The target is a thioredoxin family protein from Chitinimonas.

Target sequence: MTERVLLTLFGREYCGLCQQMREELHLLAPDLNLDVIWFDIDDDDAVEARYTEMVPVLTGLGDEVICFYHLDRYKLEAYLARQSLG

Starting nanobody (the binder), numbered sequentially along the chain: QVQLQESGGGLVQAGSSLRLACAATGSTSSIRLMGWYRQAPGKQRGMVAIISRRGNANYADSVKGRFTISRDNAKNTVYLQMNSLKPEDTATYYCHAFKFDFTDDSPYLDHYWGQGTQVTVSS

Folding the sequences together gives this model.
Amino acid sequence: MTERVLLTLFGREYCGLCQQMREELHLLAPDLNLDVIWFDIDDDDAVEARYTEMVPVLTGLGDEVICFYHLDRYKLEAYLARQSLG
Amino acid sequence: QVQLQESGGGLVQAGSSLRLACAATGSTSSIRLMGWYRQAPGKQRGMVAIISRRGNANYADSVKGRFTISRDNAKNTVYLQMNSLKPEDTATYYCHAFKFDFTDDSPYLDHYWGQGTQVTVSS
């Protein structure tokens, strides 16, 4: 079983902040051992309703929000530290 | 609970085609997204293609025009048609399902992965 930490990034294709966070996470993923799943919220009415005012939203396990609008590396690293402790 | 079963991998020559299938069983009604990821030795697992419940697909740039993802809702199955295969496509291909549930006491977000199927493309 791999040790990568699974994150979900909710956003829109035509959202500049969303694409910026997506790119930042892509660059960090090898060093932080991340597996980031992209979800375009316009593809599902219920997901869109939940996150439309918050994108980009980075979530961890369950629906735990790590950060939104801008990547918060401090919050991300705090989340990752909690995952390694179990 | 969702179980994912992949099939269709194999060893083929460059320029050949393969069709992967992934069947979902269990609590499939809240699956919002299905897709395929791949991992080559020494590399991170990366997105290949994803498809929403509405049938909207998104592809990695490296496979656009060669791979097509499709979904059969009656069978709860997602397919990846891989044409014009290249040695660079060699990887373990993993089926992925994203379940998002707003209305019960369960976690709102669950991700499910298959066991993987090997695709090897020789030159």

Nothing here has been tested in the laboratory: all structures and all changes in binding are computational predictions.

## Round 1: position 108

The substitution Y108->E, in the binder's CDR3, leaves predicted affinity about the same. The tyrosine only grazes target D63, and the glutamate finds no stable partner, while binder F100 loses its contact with target V47. The ring seems to contribute little in this pose. The starting design remains the template, the best design so far, on which each new round is built.

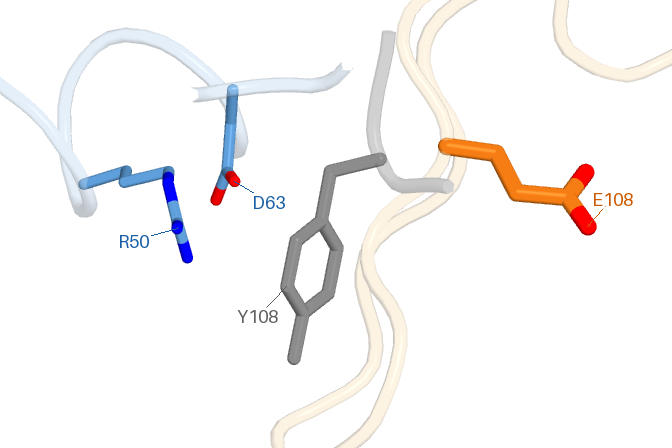
Y108->E near target R50 and D63, with the old side chain in gray, the new one in orange and target residues in blue. In every panel, a dashed line is a polar contact in that particular model; a bond that most other predictions lack is treated as absent in the text.

## Round 2: positions 33, 52 and 53

With L33->I/S52->A/R53->S, the design is a poorer predicted binder. In the template, L33 of CDR1 lies against target F39, while in CDR2, S52 touches target D43 and R53 forms a salt bridge with target D44. The variant cannot be placed on the target with confidence. Removing a positive charge from beside an acidic patch is a plausible cause, but the three effects cannot be separated. None of the substitutions is kept.

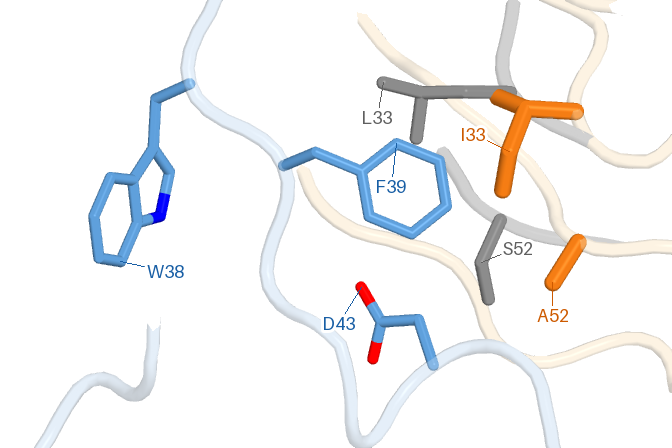
L33->I and S52->A, shown with target W38, F39 and D43.

## Round 3: position 100

F100->E is expected to reduce affinity. This CDR3 phenylalanine sits among target F10, V47, R50 and Y51, and with glutamate in its place no reliable pose emerges. Although target R50 offers an opposite charge, the surroundings are mostly nonpolar, and stripping water from a carboxylate there is probably costly. The template keeps F100.

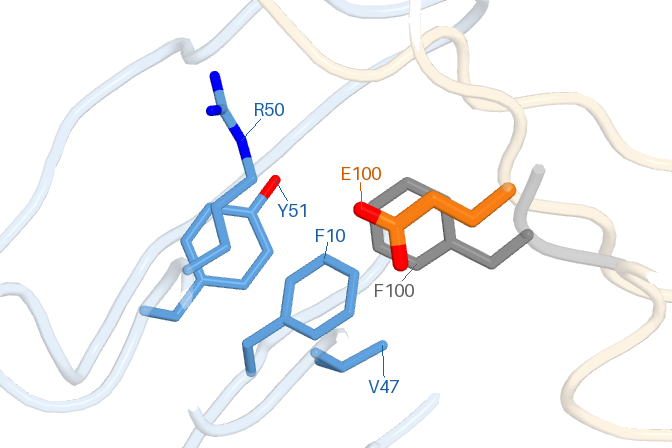
F100->E among target F10, V47, R50 and Y51.

## Round 4: position 107

Computed binding goes up with P107->T in CDR3. The proline merely brushes target G62, whereas the threonine forms a main-chain hydrogen bond with the backbone of target D63. Proline has no amide hydrogen and restricts the shape of a loop, so replacing it may let this stretch settle against the target. The T107 design becomes the template.

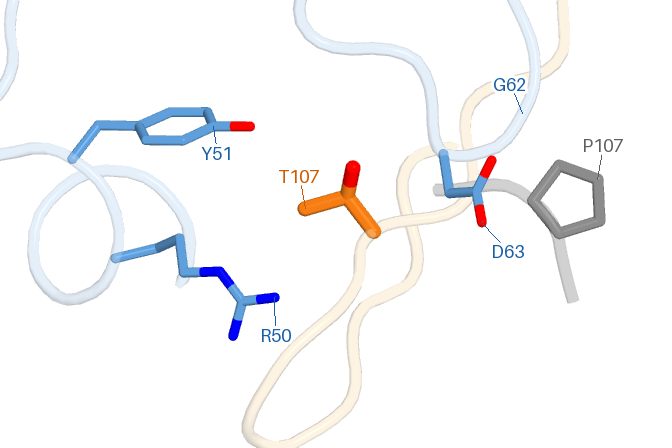
P107->T near target R50, Y51, G62 and D63, with the old binder laid onto the new pose.

## Round 5: position 107

The T107->K variant is predicted to bind more weakly. Lysine rests against target L61, but the backbone bond to target D63 disappears, and binder L109 leaves target T59. New packing by binder Y37 and H96 on target I37, and by binder Y108 on target D63, does not compensate. The long, charged side chain may shift the loop out of its preferred position. T107 stays.

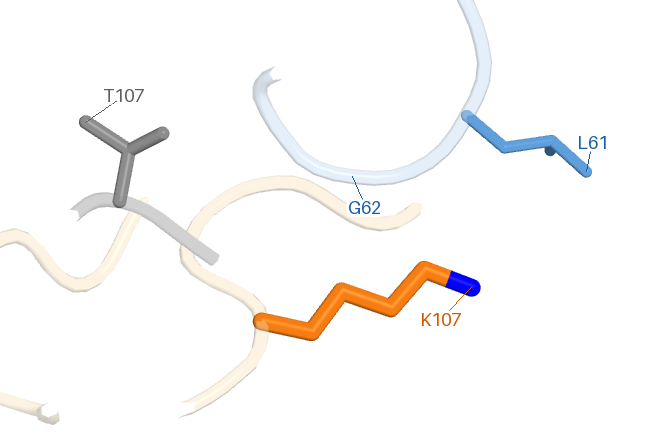
T107->K beside target L61 and G62, with the old binder laid onto the new pose.

## Round 6: position 108

Predicted affinity is lower with Y108->N. In the present template the tyrosine lies against target G62, and the smaller asparagine holds no lasting contact, although binder Y37 gains one with target I37. Glycine leaves backbone exposed for a flat ring to cover, which may explain why losing the ring matters now but did not in round 1, when it was hardly engaged. Y108 is retained.

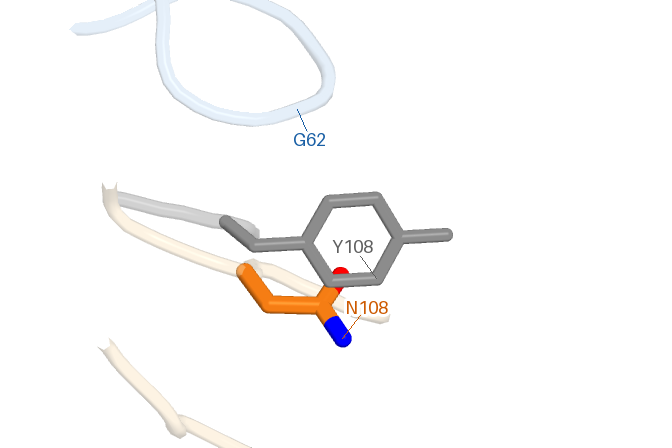
Y108->N next to target G62.

## Round 7: position 109

L109->F, in CDR3, is expected to enhance affinity greatly. Leucine contacts target F10 and T59 and makes a backbone hydrogen bond with target G62. Phenylalanine keeps the packing, extends it to target L61, G62 and D63, and makes its backbone bond with target L61 instead. Elsewhere, binder Y37, Q44 and N58 gain contacts with target I37, P30 and E13, respectively, while binder F100 leaves target F10 and Y51.

The broad nonpolar ring may fill this site better, though such distant changes suggest that a shift of the whole binder also contributes. This design is the new template.

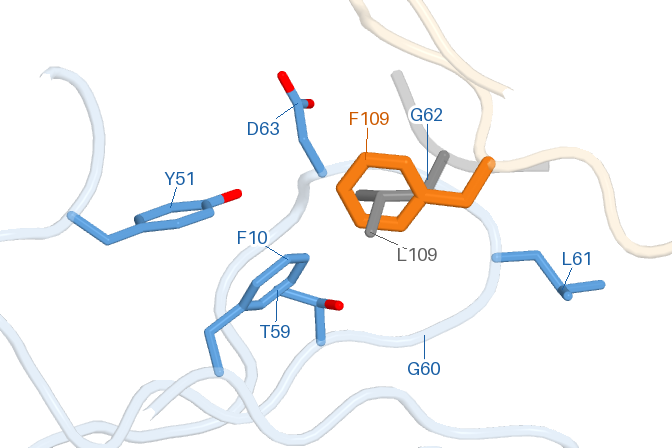
L109->F with target F10, Y51 and the stretch from T59 to D63.

## Round 8: position 102

Computed binding goes down sharply with F102->I. This CDR3 phenylalanine covers A46, V47, R50 and Y51 on a target helix, and isoleucine keeps no consistent contact. Binder F100 moves onto target A46 and R50, but binder R54 and N56 stop packing against target D43. Hydrophobicity alone appears insufficient here, since the shorter, branched side chain probably cannot span the helix face as a ring does. F102 stays.

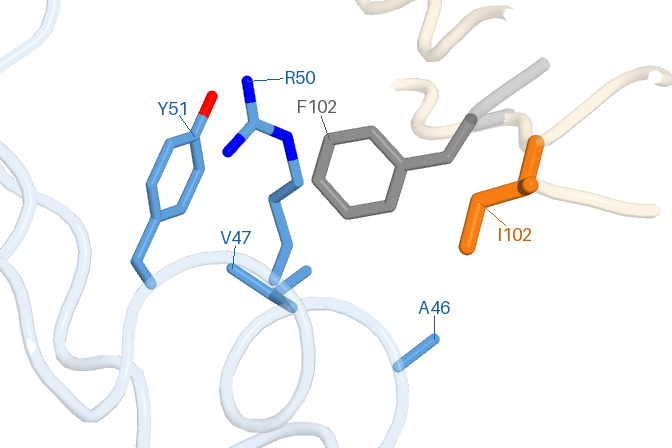
F102->I against target A46, V47, R50 and Y51.

## Round 9: positions 58, 100 and 109

N58->Q/F100->L/F109->L gives a better predicted binder. In CDR2, N58 hydrogen-bonds to target E13 and R22, whereas Q58 lies against target W38 and bonds to its backbone. Position 100 exchanges target F39 and V47 for target F10. The restored L109 also touches target F10 and regains its backbone bond with target G62. In the binder's framework, Q44 leaves target P30 for M1, T2 and N33.

The gain comes despite reversing the substitution of round 7, which suggests that the best residue at 109 depends on its neighbors. No single substitution can be given the credit, and all three pass into the template.

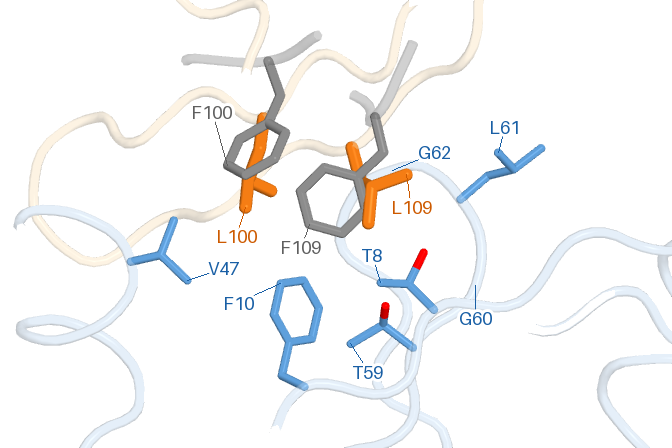
F109->L and F100->L near target T8, F10, V47 and T59 to G62.

## Round 10: positions 52, 98 and 109

Predicted affinity is much lower with S52->K/F98->I/L109->M. Lysine replaces the serine's hydrogen bond to target D43 with a salt bridge, and methionine keeps the contacts of L109 while adding target T8. However, F98 in CDR3 lies across target T8, F10 and F39, whereas isoleucine only skims target T8 and I37. Binder Q58 also lets go of target W38. Loss of the ring at 98 is a likely contributor, though it is not tested alone. The template is unchanged.

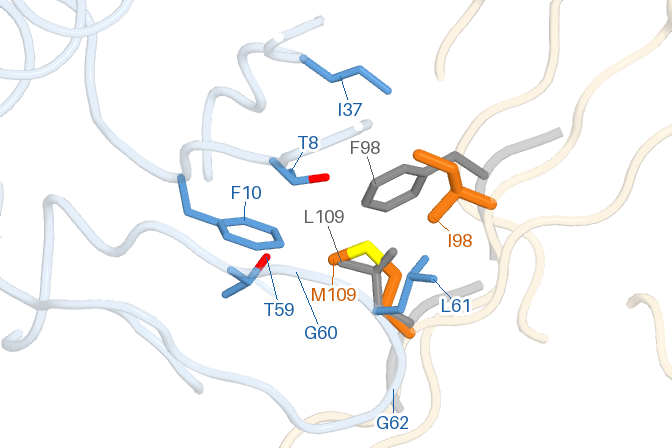
L109->M and F98->I near target T8, F10, I37 and T59 to G62.

## Round 11: position 109

The L109->H variant is predicted to bind far more weakly. Histidine preserves the contact with target F10 and the backbone bond with target G62, and it adds hydrogen bonds to target T59 and G62. Binder Q44 loses touch with target M1. These contacts do not readily explain so large a drop. One possibility is that the new bonds fail to repay the cost of burying a polar ring. L109 is kept.

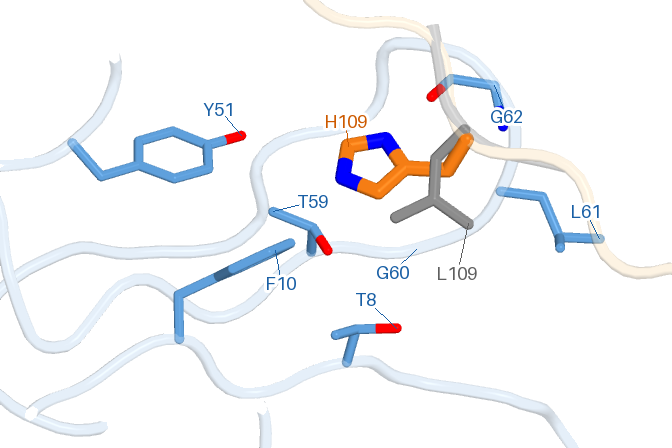
L109->H with target T8, F10, Y51 and T59 to G62.

## Round 12: position 33

L33->Y makes the design a much poorer predicted binder. Leucine touches only target F39, while tyrosine also reaches target I37 and hydrogen-bonds to the backbone of target W38 and D40. Meanwhile, binder F98 slips off target F10 and picks up I37, and binder Q44 loses its bond to target R4. The bulky ring may win its own contacts by disturbing the surrounding fit. The template retains L33.

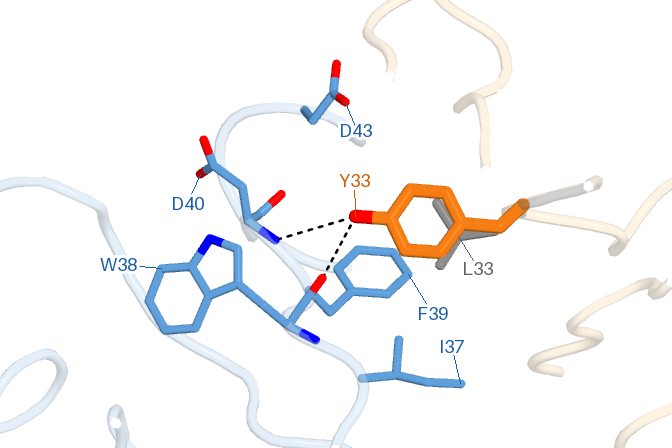
L33->Y beside target I37, W38, F39, D40 and D43.

## Round 13: position 108

Computed binding hardly moves with Y108->F. Phenylalanine touches target G62 more lightly than tyrosine does. The hydroxyl thus appears dispensable, and comparison with round 6 suggests that the ring is the useful part once this loop lies against the target. With no clear gain, Y108 stays.

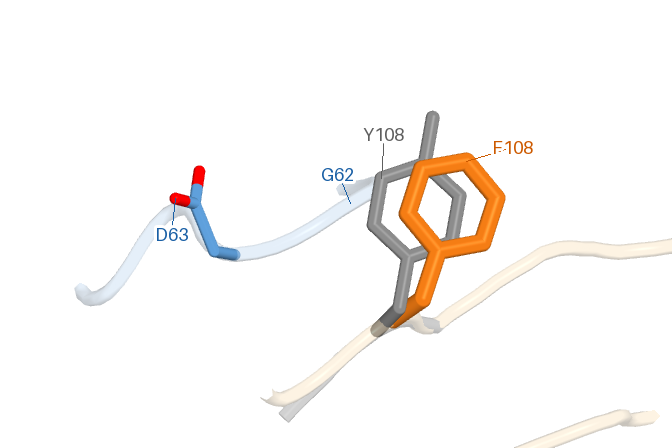
Y108->F near target G62 and D63.

## Round 14: position 107

T107->Q is expected to leave affinity essentially unchanged. In this template the threonine hydrogen-bonds to target R50. Glutamine instead lies against target D63 and bonds to its backbone, while the backbones of binder T103 and S106 take over the bonding to target R50. One set of polar contacts seems to stand in for another, and T107 is retained.

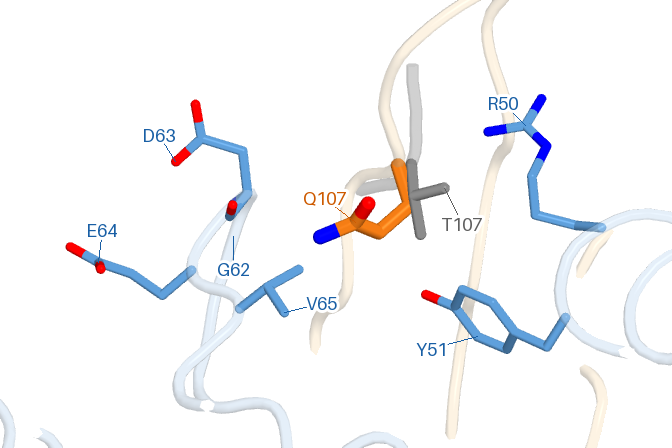
T107->Q with target R50, Y51 and G62 to V65.

## Round 15: position 32

R32->F, in CDR1, is expected to reduce affinity. Arginine both lies against target F39 and forms a salt bridge with target D44. Phenylalanine gives up the bridge and packs against target F10, F39 and V47, while binder F98 loses target F39 and binder L100 moves from target F10 to V47. The new ring probably competes for surface that CDR3 already covers, at the price of a charge pair. R32 stays.

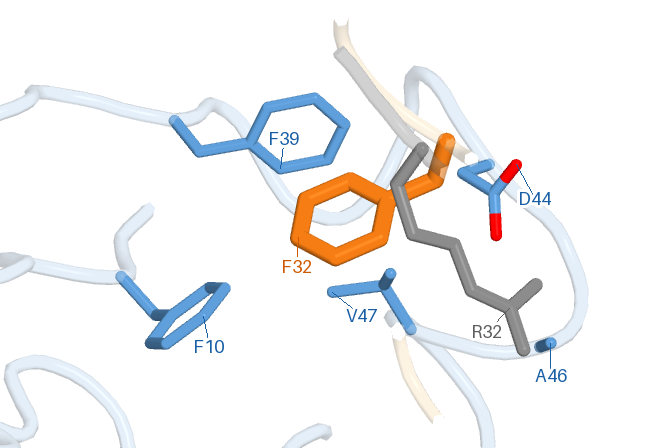
R32->F among target F10, F39, D44, A46 and V47.

## Round 16: position 109

With L109->V, predicted affinity is about level with the template's. Valine keeps the backbone bond to target G62 but no longer reaches target F10, which binder F98 also leaves. Binder L100 and T107 gain contacts with target V47 and Y51, respectively, perhaps offsetting the loss. A smaller nonpolar residue is apparently tolerated, but L109 remains in the template.

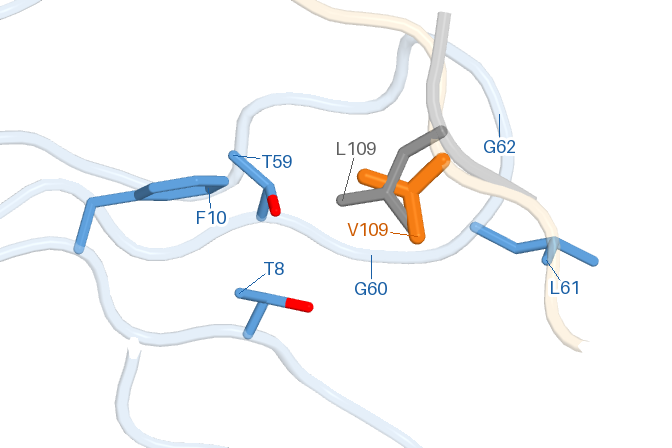
L109->V near target T8, F10 and T59 to G62.

## Round 17: positions 56, 102 and 109

Computed binding goes down steeply with N56->S/F102->Y/L109->P. Serine at CDR2 position 56 still hydrogen-bonds to target D43, though it no longer packs there, and Y102 covers target A46, V47 and R50 as phenylalanine does. Proline loses both the contact with target F10 and the backbone bond with target G62, and binder S52 loses its bond to target D43. Lacking an amide hydrogen, proline is the likeliest cause, although the other substitutions may contribute. All three are discarded.

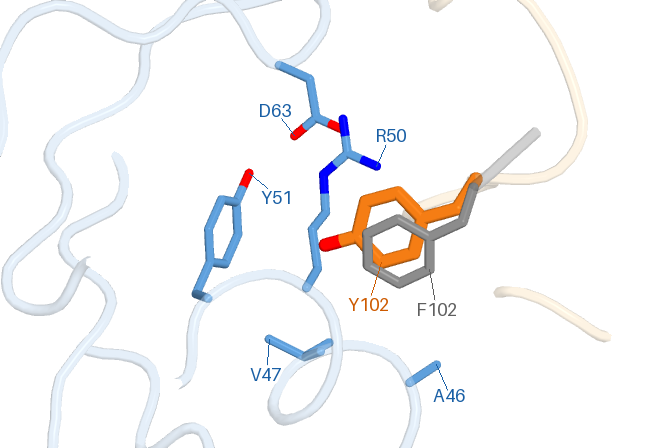
F102->Y with target A46, V47, R50, Y51 and D63.

## Round 18: position 56

The N56->Y variant is predicted to bind about as tightly as the template. Tyrosine still rests against target D43 but lacks the asparagine's hydrogen bond, and binder F98 leaves target F10. The bond may matter little because binder S52 and R54 also engage target D43. N56 is kept.

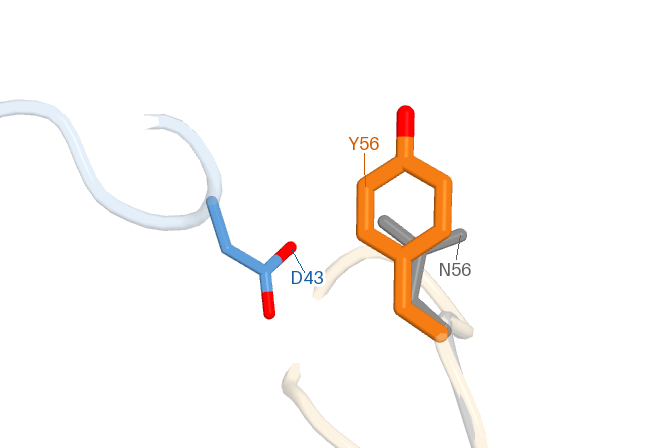
N56->Y beside target D43.

## Round 19: position 105

D105->K makes no appreciable difference to predicted affinity. This CDR3 aspartate has only a glancing contact with target R50, and lysine has no steady partner. Indifference to a charge reversal suggests that the position faces mostly solvent. The template stands.

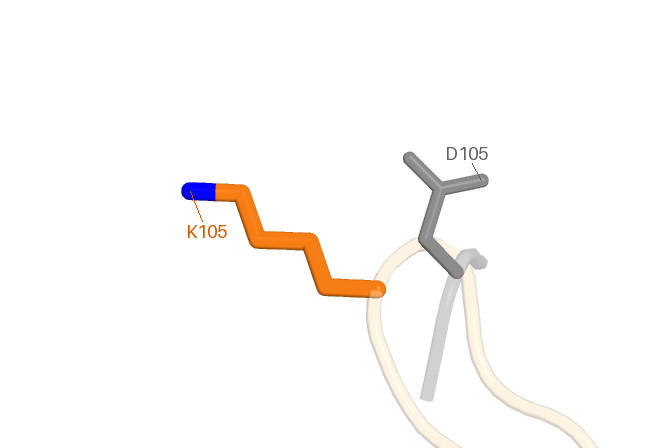
D105->K, with no target residue close enough to be drawn.

## What the predictions favor

The best design is the template from round 9, which differs from the start by N58->Q/F100->L/P107->T. It has a confidently modelled interface and is predicted to bind far more tightly than the starting nanobody.

Final sequence: QVQLQESGGGLVQAGSSLRLACAATGSTSSIRLMGWYRQAPGKQRGMVAIISRRGNAQYADSVKGRFTISRDNAKNTVYLQMNSLKPEDTATYYCHAFKLDFTDDSTYLDHYWGQGTQVTVSS

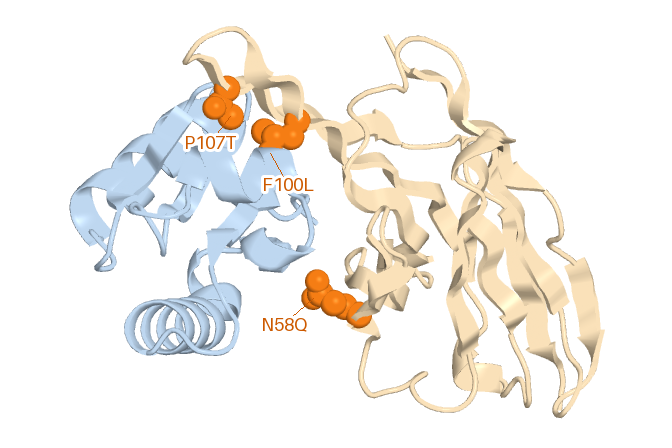
The final complex, with the target in pale blue, the binder in pale orange and the side chains that differ from the start as orange spheres.

The predictions favor nonpolar cover for the target surface around F10 and F39, supplied by binder L33, F98, L100 and L109, together with an aromatic ring at binder 102 across target A46, V47 and R50. Position 109 accepts leucine, valine or, in an earlier template, phenylalanine, each with a backbone bond to target L61 or G62. Next to it, the models prefer an uncharged polar residue at 107 and a ring at 108.

The target's acidic D43, D44 and D45 are matched by binder arginines at 32, 53 and 54 and a hydrogen bond from S52, although only R32 is tested alone. Binder Q58 and framework Q44 add polar contacts whose separate worth is unknown, while positions 56 and 105 appear tolerant.

Substitutions to avoid, on these predictions, are glutamate at 100, isoleucine at 102, lysine at 107, asparagine at 108, histidine and probably proline at 109, and aromatic rings at 32 or 33. Extra contacts at one position count for little in computed binding when they bury a polar group or unsettle the neighboring packing.